A helix that displays a phenylalanine and small alanines among glutamates poses a mixed chemical problem: a binder must cover nonpolar surface while accommodating negative charges that are costly to bury. The target here, a DUF302 domain-containing protein from Rhodocyclales, presented such a site to a 91-residue minibinder.

Target sequence: MEHRIESSQAQAEICFQFEAFAQRLGFTVLAVHDLGESMLRRGRAFDEAGVVYSLVSWPVVDVLLEHDPALVSCLPWRFAVYTRAGVSWLSFQPLQVPADTPPRLQGLLATVEEKLLQLADGLR

Starting binder sequence: MPPAESVDVAVRLANGRLHGYVRFHLPGAKKPINRYKRADVDDPDAPTPLVLVAGDNRVDIEAVGNVATIRFADRVREVTIEGEVRLRIDR

The predicted pose of the binder on its target:
Amino acid sequence: MEHRIESSQAQAEICFQFEAFAQRLGFTVLAVHDLGESMLRRGRAFDEAGVVYSLVSWPVVDVLLEHDPALVSCLPWRFAVYTRAGVSWLSFQPLQVPADTPPRLQGLLATVEEKLLQLADGLR
Amino acid sequence: MPPAESVDVAVRLANGRLHGYVRFHLPGAKKPINRYKRADVDDPDAPTPLVLVAGDNRVDIEAVGNVATIRFADRVREVTIEGEVRLRIDR
């Protein structure tokens, strides 16, 4: 289920802090997709900010891919930092894995979801 | 957009990346305009630039090693980045 959390901080300040907060919670930022800036570079009018972070927790990724390499198609986690009507928002979803994924792996993924909630709470 | 009367600048250097955050304070405005940029540091002995822009206002950040040079209007500040540094520059 998608989580959407309002933040009182400016979106740019959230982005400035993001990697440090993510790193403290055990995440590695693999990529930053500034889609708002991309819209402007494409010549489109776009008055909002929109950044998507691609995140991994390497210990969790190690376990998932050792179990089944096909799970690579479910990775990485995505965390969005954006504005809507001038208000900053944080959003993410739990990793979407096949329903037959073993319960122990689903438990591990639930722990990652808890860490993502902590990340969002720290950036509120 | 009028010329900003001051800026707040934050610079972070970590994990081979330079992060820049600027708040542009415009005359008579209730809220600043916020901008963020990042760049990979390919060679720490060479300059790594960041440019943050709001209309015709700009802040130039240039890092060599852990030393940043920050330019706003006709002002220049040189600061050491010990993880993160924040400063205000008045026009």

Every structure and outcome below reflects a computer's prediction of the interface rather than an experiment. Each candidate was compared with the working design, the best so far, and its replacements, all in the binder, were kept only where stated.

## Candidate 1: K37L/R38Y/E84M

In the starting binder, K37 formed a salt bridge with target E37, R38 lay against target V32, and E84 touched target F16. Replacing them together was predicted to impair binding severely. No reliable binding arrangement emerged. Losing positive charge beside an acidic surface may have mattered, but the effects could not be separated.

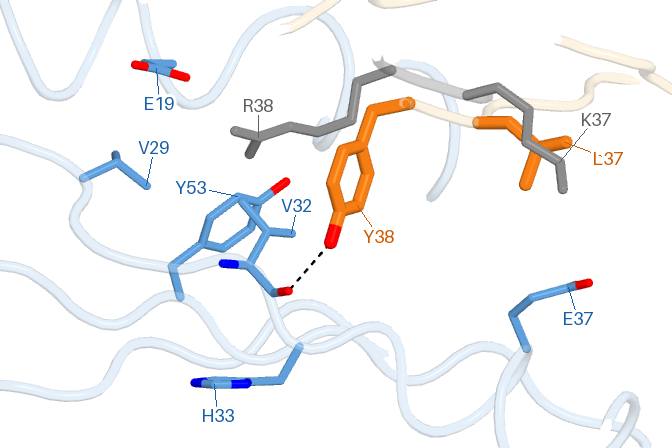
R38Y and K37L are shown near target E19, V32 and E37, with old side chains gray, new ones orange and target residues blue. Only one of the repeated predictions is pictured each time, with dashes for its possible hydrogen bonds; the text counts only contacts that most of the models share.

## Candidate 2: R12Q/Y36K

Binder R12 rested on target F16, while Y36 covered target A12, C15 and F16. A large loss of binding was predicted, and the binder could not be placed with confidence. Lysine is probably a poor substitute for a ring over such a nonpolar patch.

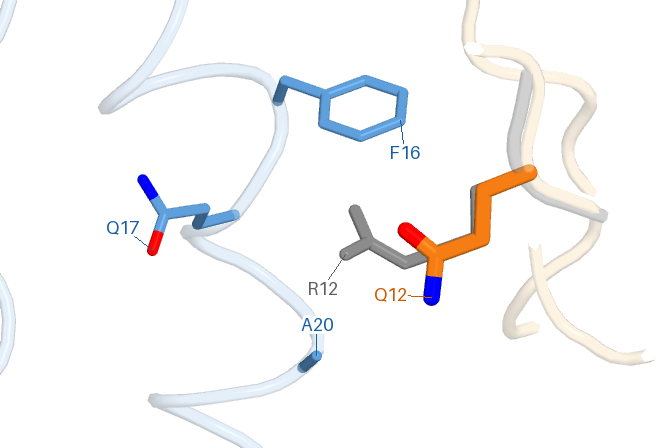
R12Q is overlaid on the earlier design's pose, beside target F16, Q17 and A20.

## Candidate 3: R17Q/R38Q

Binder R17 formed a salt bridge with target E19, and R38 contacted target V32. The paired glutamines were predicted to impair binding greatly, leaving the pose uncertain. Glutamine can hydrogen-bond but is neutral, so E19 may have lacked a nearby countercharge.

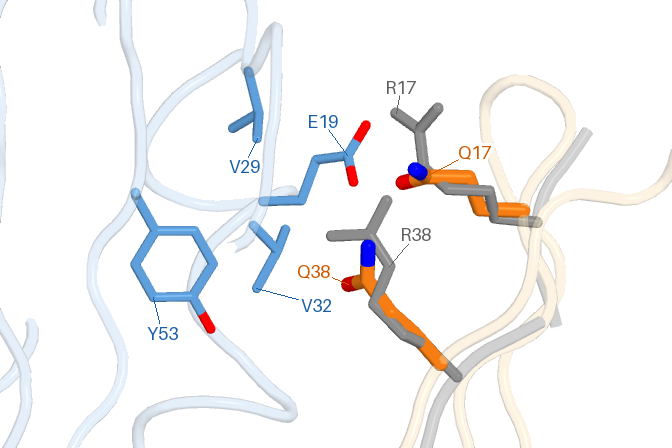
R38Q and R17Q appear with target E19, V29 and V32.

## Candidate 4: G20A/N34E

Binder G20 only grazed target F16, and N34 sat against target A10. Predicted binding was essentially unchanged. Both contacts persisted, although E34 now lay near the like charge of target E13, apparently at little net cost.

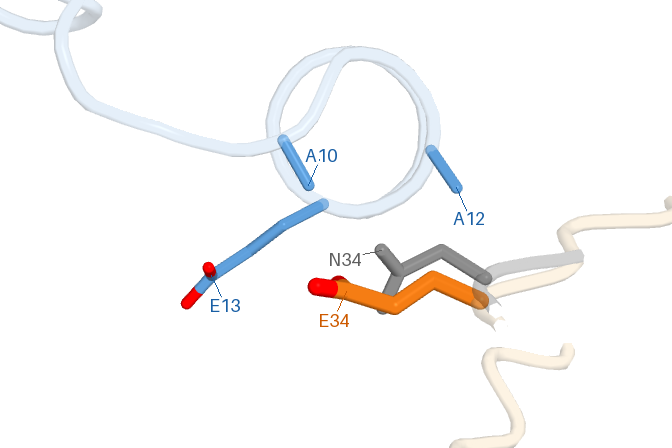
N34E is shown beside target A10, A12 and E13.

## Candidate 5: R17F/R38K

These replacements removed the arginines that met target E19 and V32, respectively, and were predicted to impair binding. F17 found no lasting contact, while K38 took over the salt bridge to E19. Binder R12 reached target A20, but K37 lost target E37. Keeping a positive charge at 38 may have preserved the pose without fully compensating.

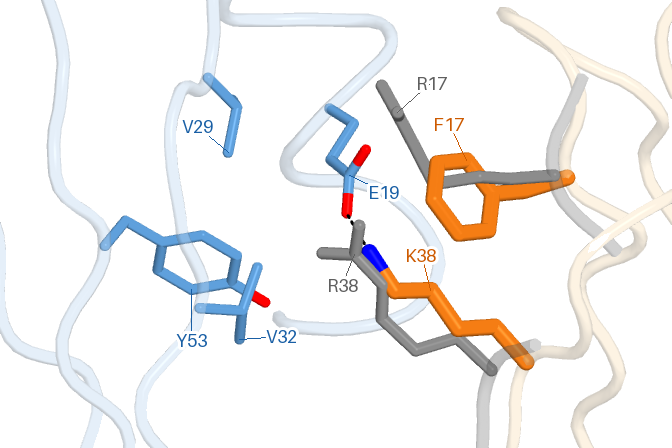
R38K and R17F appear with target E19, V29 and V32.

## Candidate 6: N15S/R17Y/R38L

Binder N15 hydrogen-bonded to target Q23, and the arginines again started on target E19 and V32. The prediction was for sharply impaired binding, with no dependable pose. As in candidate 3, neither 17 nor 38 could offer E19 a positive charge, a plausible shared cause.

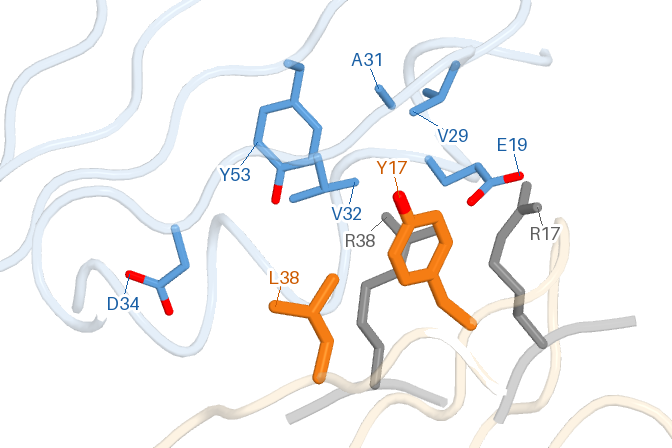
R38L and R17Y are shown near target E19, V29 and V32.

## Candidate 7: R12Y/R38Q

Binder R12 had leaned on target F16, and R38 on target V32. This pair was predicted to impair binding, and the binder's placement was uncertain. R17 remained, hinting that it was not enough alone, though the bulky tyrosine could also have been responsible.

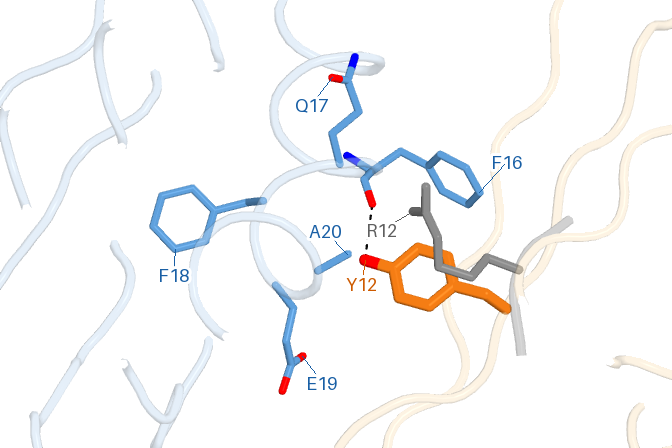
R12Y appears beside target F16, Q17, E19 and A20.

## Candidate 8: R17Y/Y21R/R86K

Binder Y21 covered target A12, E13 and F16, while R17 and R86 paired with target E19 and E13, respectively. Binding was predicted to weaken. R21 formed a salt bridge with E13 and still touched F16, but no longer A12. Y17 and K86 made no stable contacts, and K37 lost target E37. The new ion pair probably could not repay these losses.

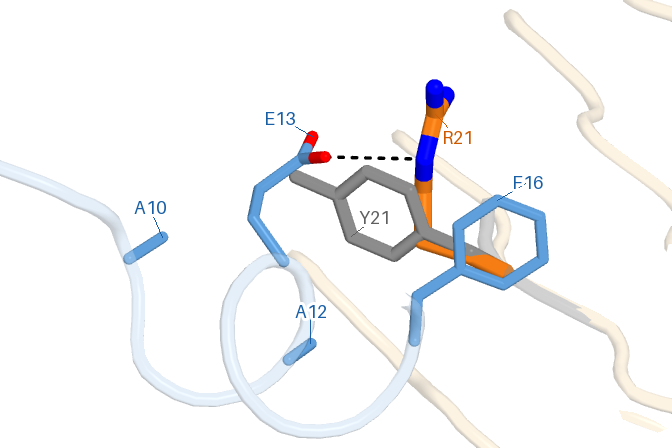
Y21R is shown with target A12, E13 and F16.

## Candidate 9: V11F/N15Q

Binder V11 scarcely reached target F16, and N15 hydrogen-bonded to target Q23. Enlarging both was predicted to impair binding. Yet Q15 kept that bond, packed against Q23 and bonded to the backbone of target E19, while F11 remained marginal. These contacts did not explain the decline.

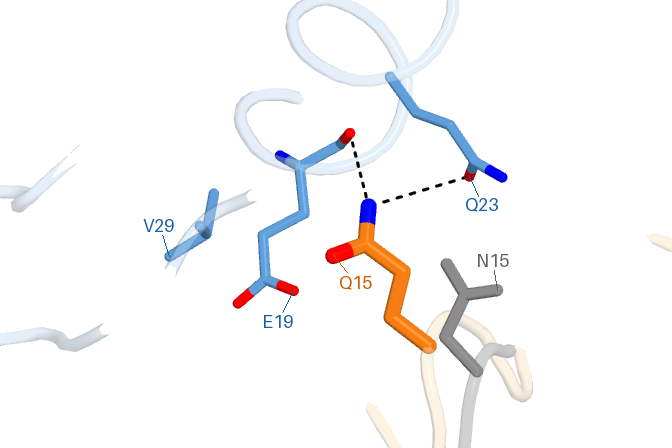
N15Q appears near target E19, Q23 and V29.

## Candidate 10: D8E/Y21F

Binder D8 had no regular contact with the target, whereas Y21 lay across target A12, E13 and F16. The candidate was predicted to improve binding and became the working design. E8 stayed out of contact, and F21 kept the same partners. Removing the hydroxyl may have made the ring easier to bury, although D8E could have contributed.

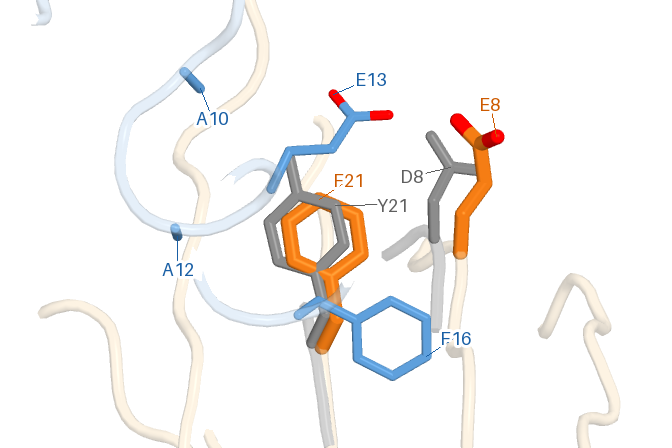
Y21F and D8E are shown with target A12, E13 and F16.

## Candidate 11: R17N/F21I

Binder R17 paired with target E19, and F21 covered target A12, E13 and F16. Here the prediction was a severe impairment of binding, without a trustworthy pose. Either the lost charge or isoleucine's branching close to the backbone could have been at fault.

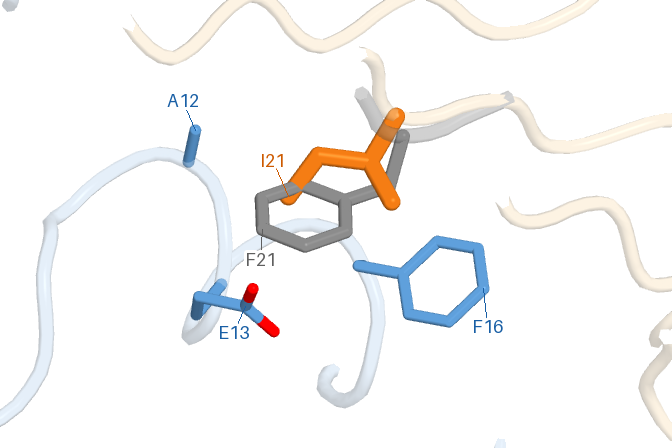
F21I appears beside target A12, E13 and F16.

## Candidate 12: N15D/N34Q/Y36L

Binder N15 bonded to target Q23, N34 touched target A10, and Y36 spanned target A12, C15 and F16. Changing them was predicted to impair binding heavily, and no convincing complex formed. Leucine may have covered too little of the patch, while aspartate could have been repelled by target E19.

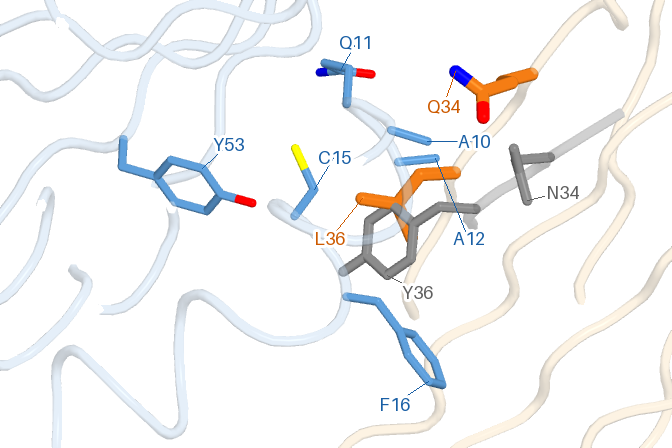
Y36L and N34Q are shown near target A10, A12, C15 and F16.

## Candidate 13: P3L/R12Q/A14V

Binder P3 and A14 lacked consistent target contacts, and R12 rested on target F16. Together the replacements were predicted to improve binding, and all entered the working design. L3 stayed out of contact, Q12 kept the F16 packing and hydrogen-bonded to its backbone, and V14 packed against target E19 and A20. Binder R38 took over the E19 salt bridge from R17, R86 paired with target E13, and K37 lost target E37.

Closer packing along the helix probably helped, though no replacement was isolated. The presence of R12Q here also pointed to Y36K as the likelier problem in candidate 2.

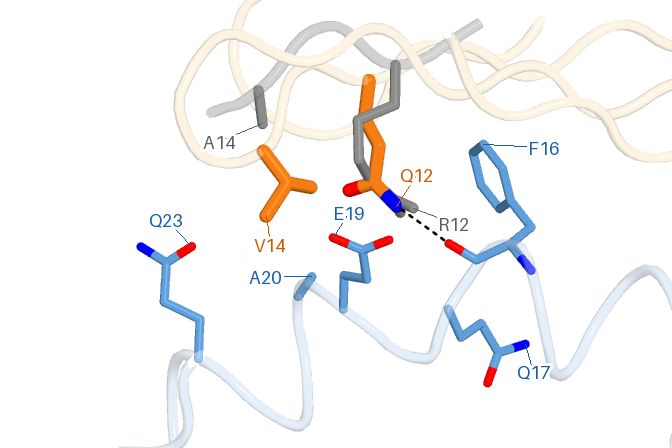
R12Q and A14V appear with target F16, E19 and A20.

## Candidate 14: K31R/R58E/D90P

None of the original residues held a steady contact with the target. Replacing them left predicted binding about the same, and the new side chains also stayed clear. Polar contacts shifted elsewhere, with binder N15 trading target Q23 for E19, R17 regaining E19, and Q12 losing its backbone bond. Those alternatives seemed roughly equivalent.

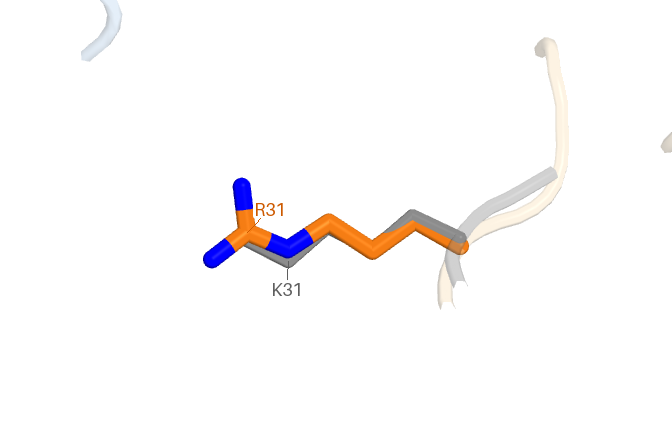
K31R is shown with no target residue close enough to draw.

## Candidate 15: V14I/R35M

Binder V14 packed against target E19 and A20, while R35 just brushed target A12. No appreciable change in binding was predicted. I14 and M35 kept those contacts, and nearby polar bonds rearranged much as in candidate 14. Valine perhaps already covered the available surface.

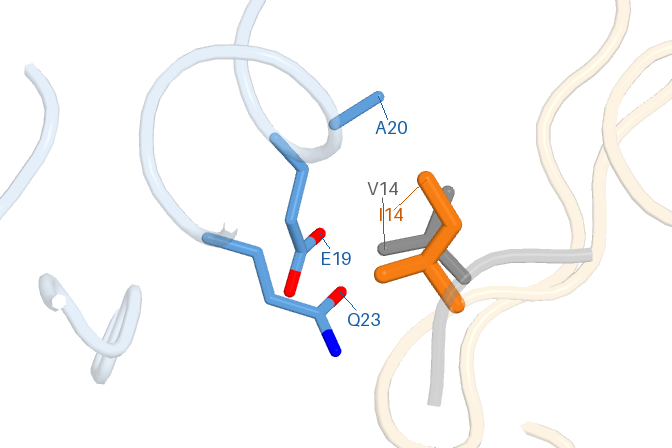
V14I appears beside target E19, A20 and Q23.

## Candidate 16: Q12M/N15Q/F21L

Binder Q12 bonded to the backbone of target F16, N15 bonded to target Q23, and F21 covered target A12, E13 and F16. Predicted binding held roughly steady. M12 and Q15 packed against their partners without the hydrogen bonds, and L21 kept the ring's contacts. Packing apparently sufficed, and position 21 did not need to be aromatic.

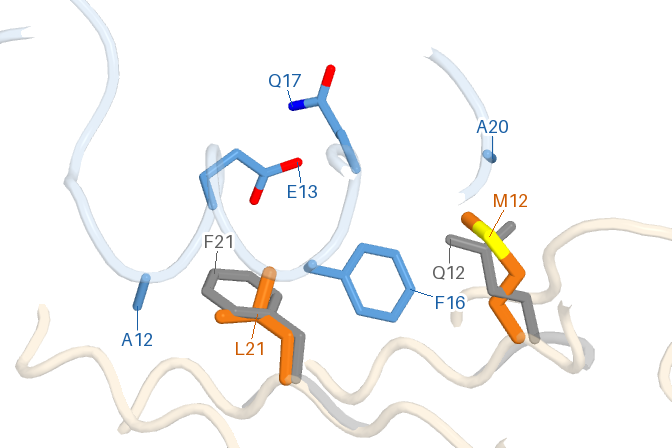
F21L and Q12M are shown with target A12, E13, F16 and A20.

## What the target wants from a binder

The best design was candidate 13, carrying P3L/D8E/R12Q/A14V/Y21F. It had a confidently modelled interface and was predicted to bind far better than the start.

Final binder sequence: MPLAESVEVAVQLVNGRLHGFVRFHLPGAKKPINRYKRADVDDPDAPTPLVLVAGDNRVDIEAVGNVATIRFADRVREVTIEGEVRLRIDR

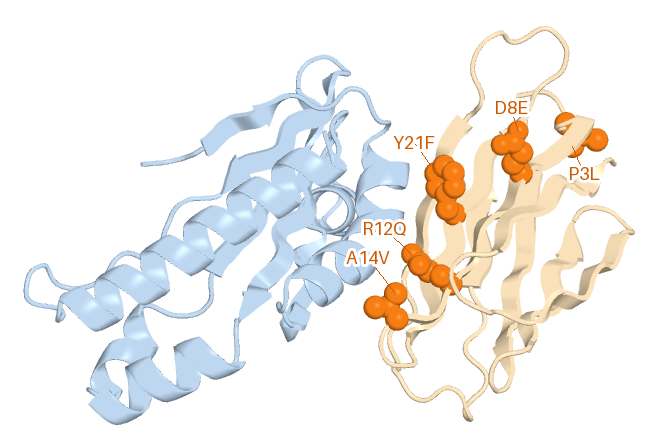
The final complex shows the target in pale blue, the binder in pale orange and side chains that differ from the start as orange spheres.

The predictions favored enclosing target F16 with binder A10, Q12, H19, F21, Y36 and E84. They supported phenylalanine or leucine at binder position 21, glutamine or methionine at 12, and valine or isoleucine at 14, over target E19 and A20. Around this center, they favored positive partners for the glutamates: binder R17 or R38 for target E19, and R23 and R86 for target E13. Binder N15 reached target Q23, though its hydrogen bond appeared dispensable.

The changes to avoid were replacements of binder R17, R38 or Y36. Every candidate that altered one was predicted to bind worse, although always alongside other replacements. The safest reading was to keep the tyrosine over target A12, C15 and F16, retain both arginines, and refine the nonpolar packing along the helix.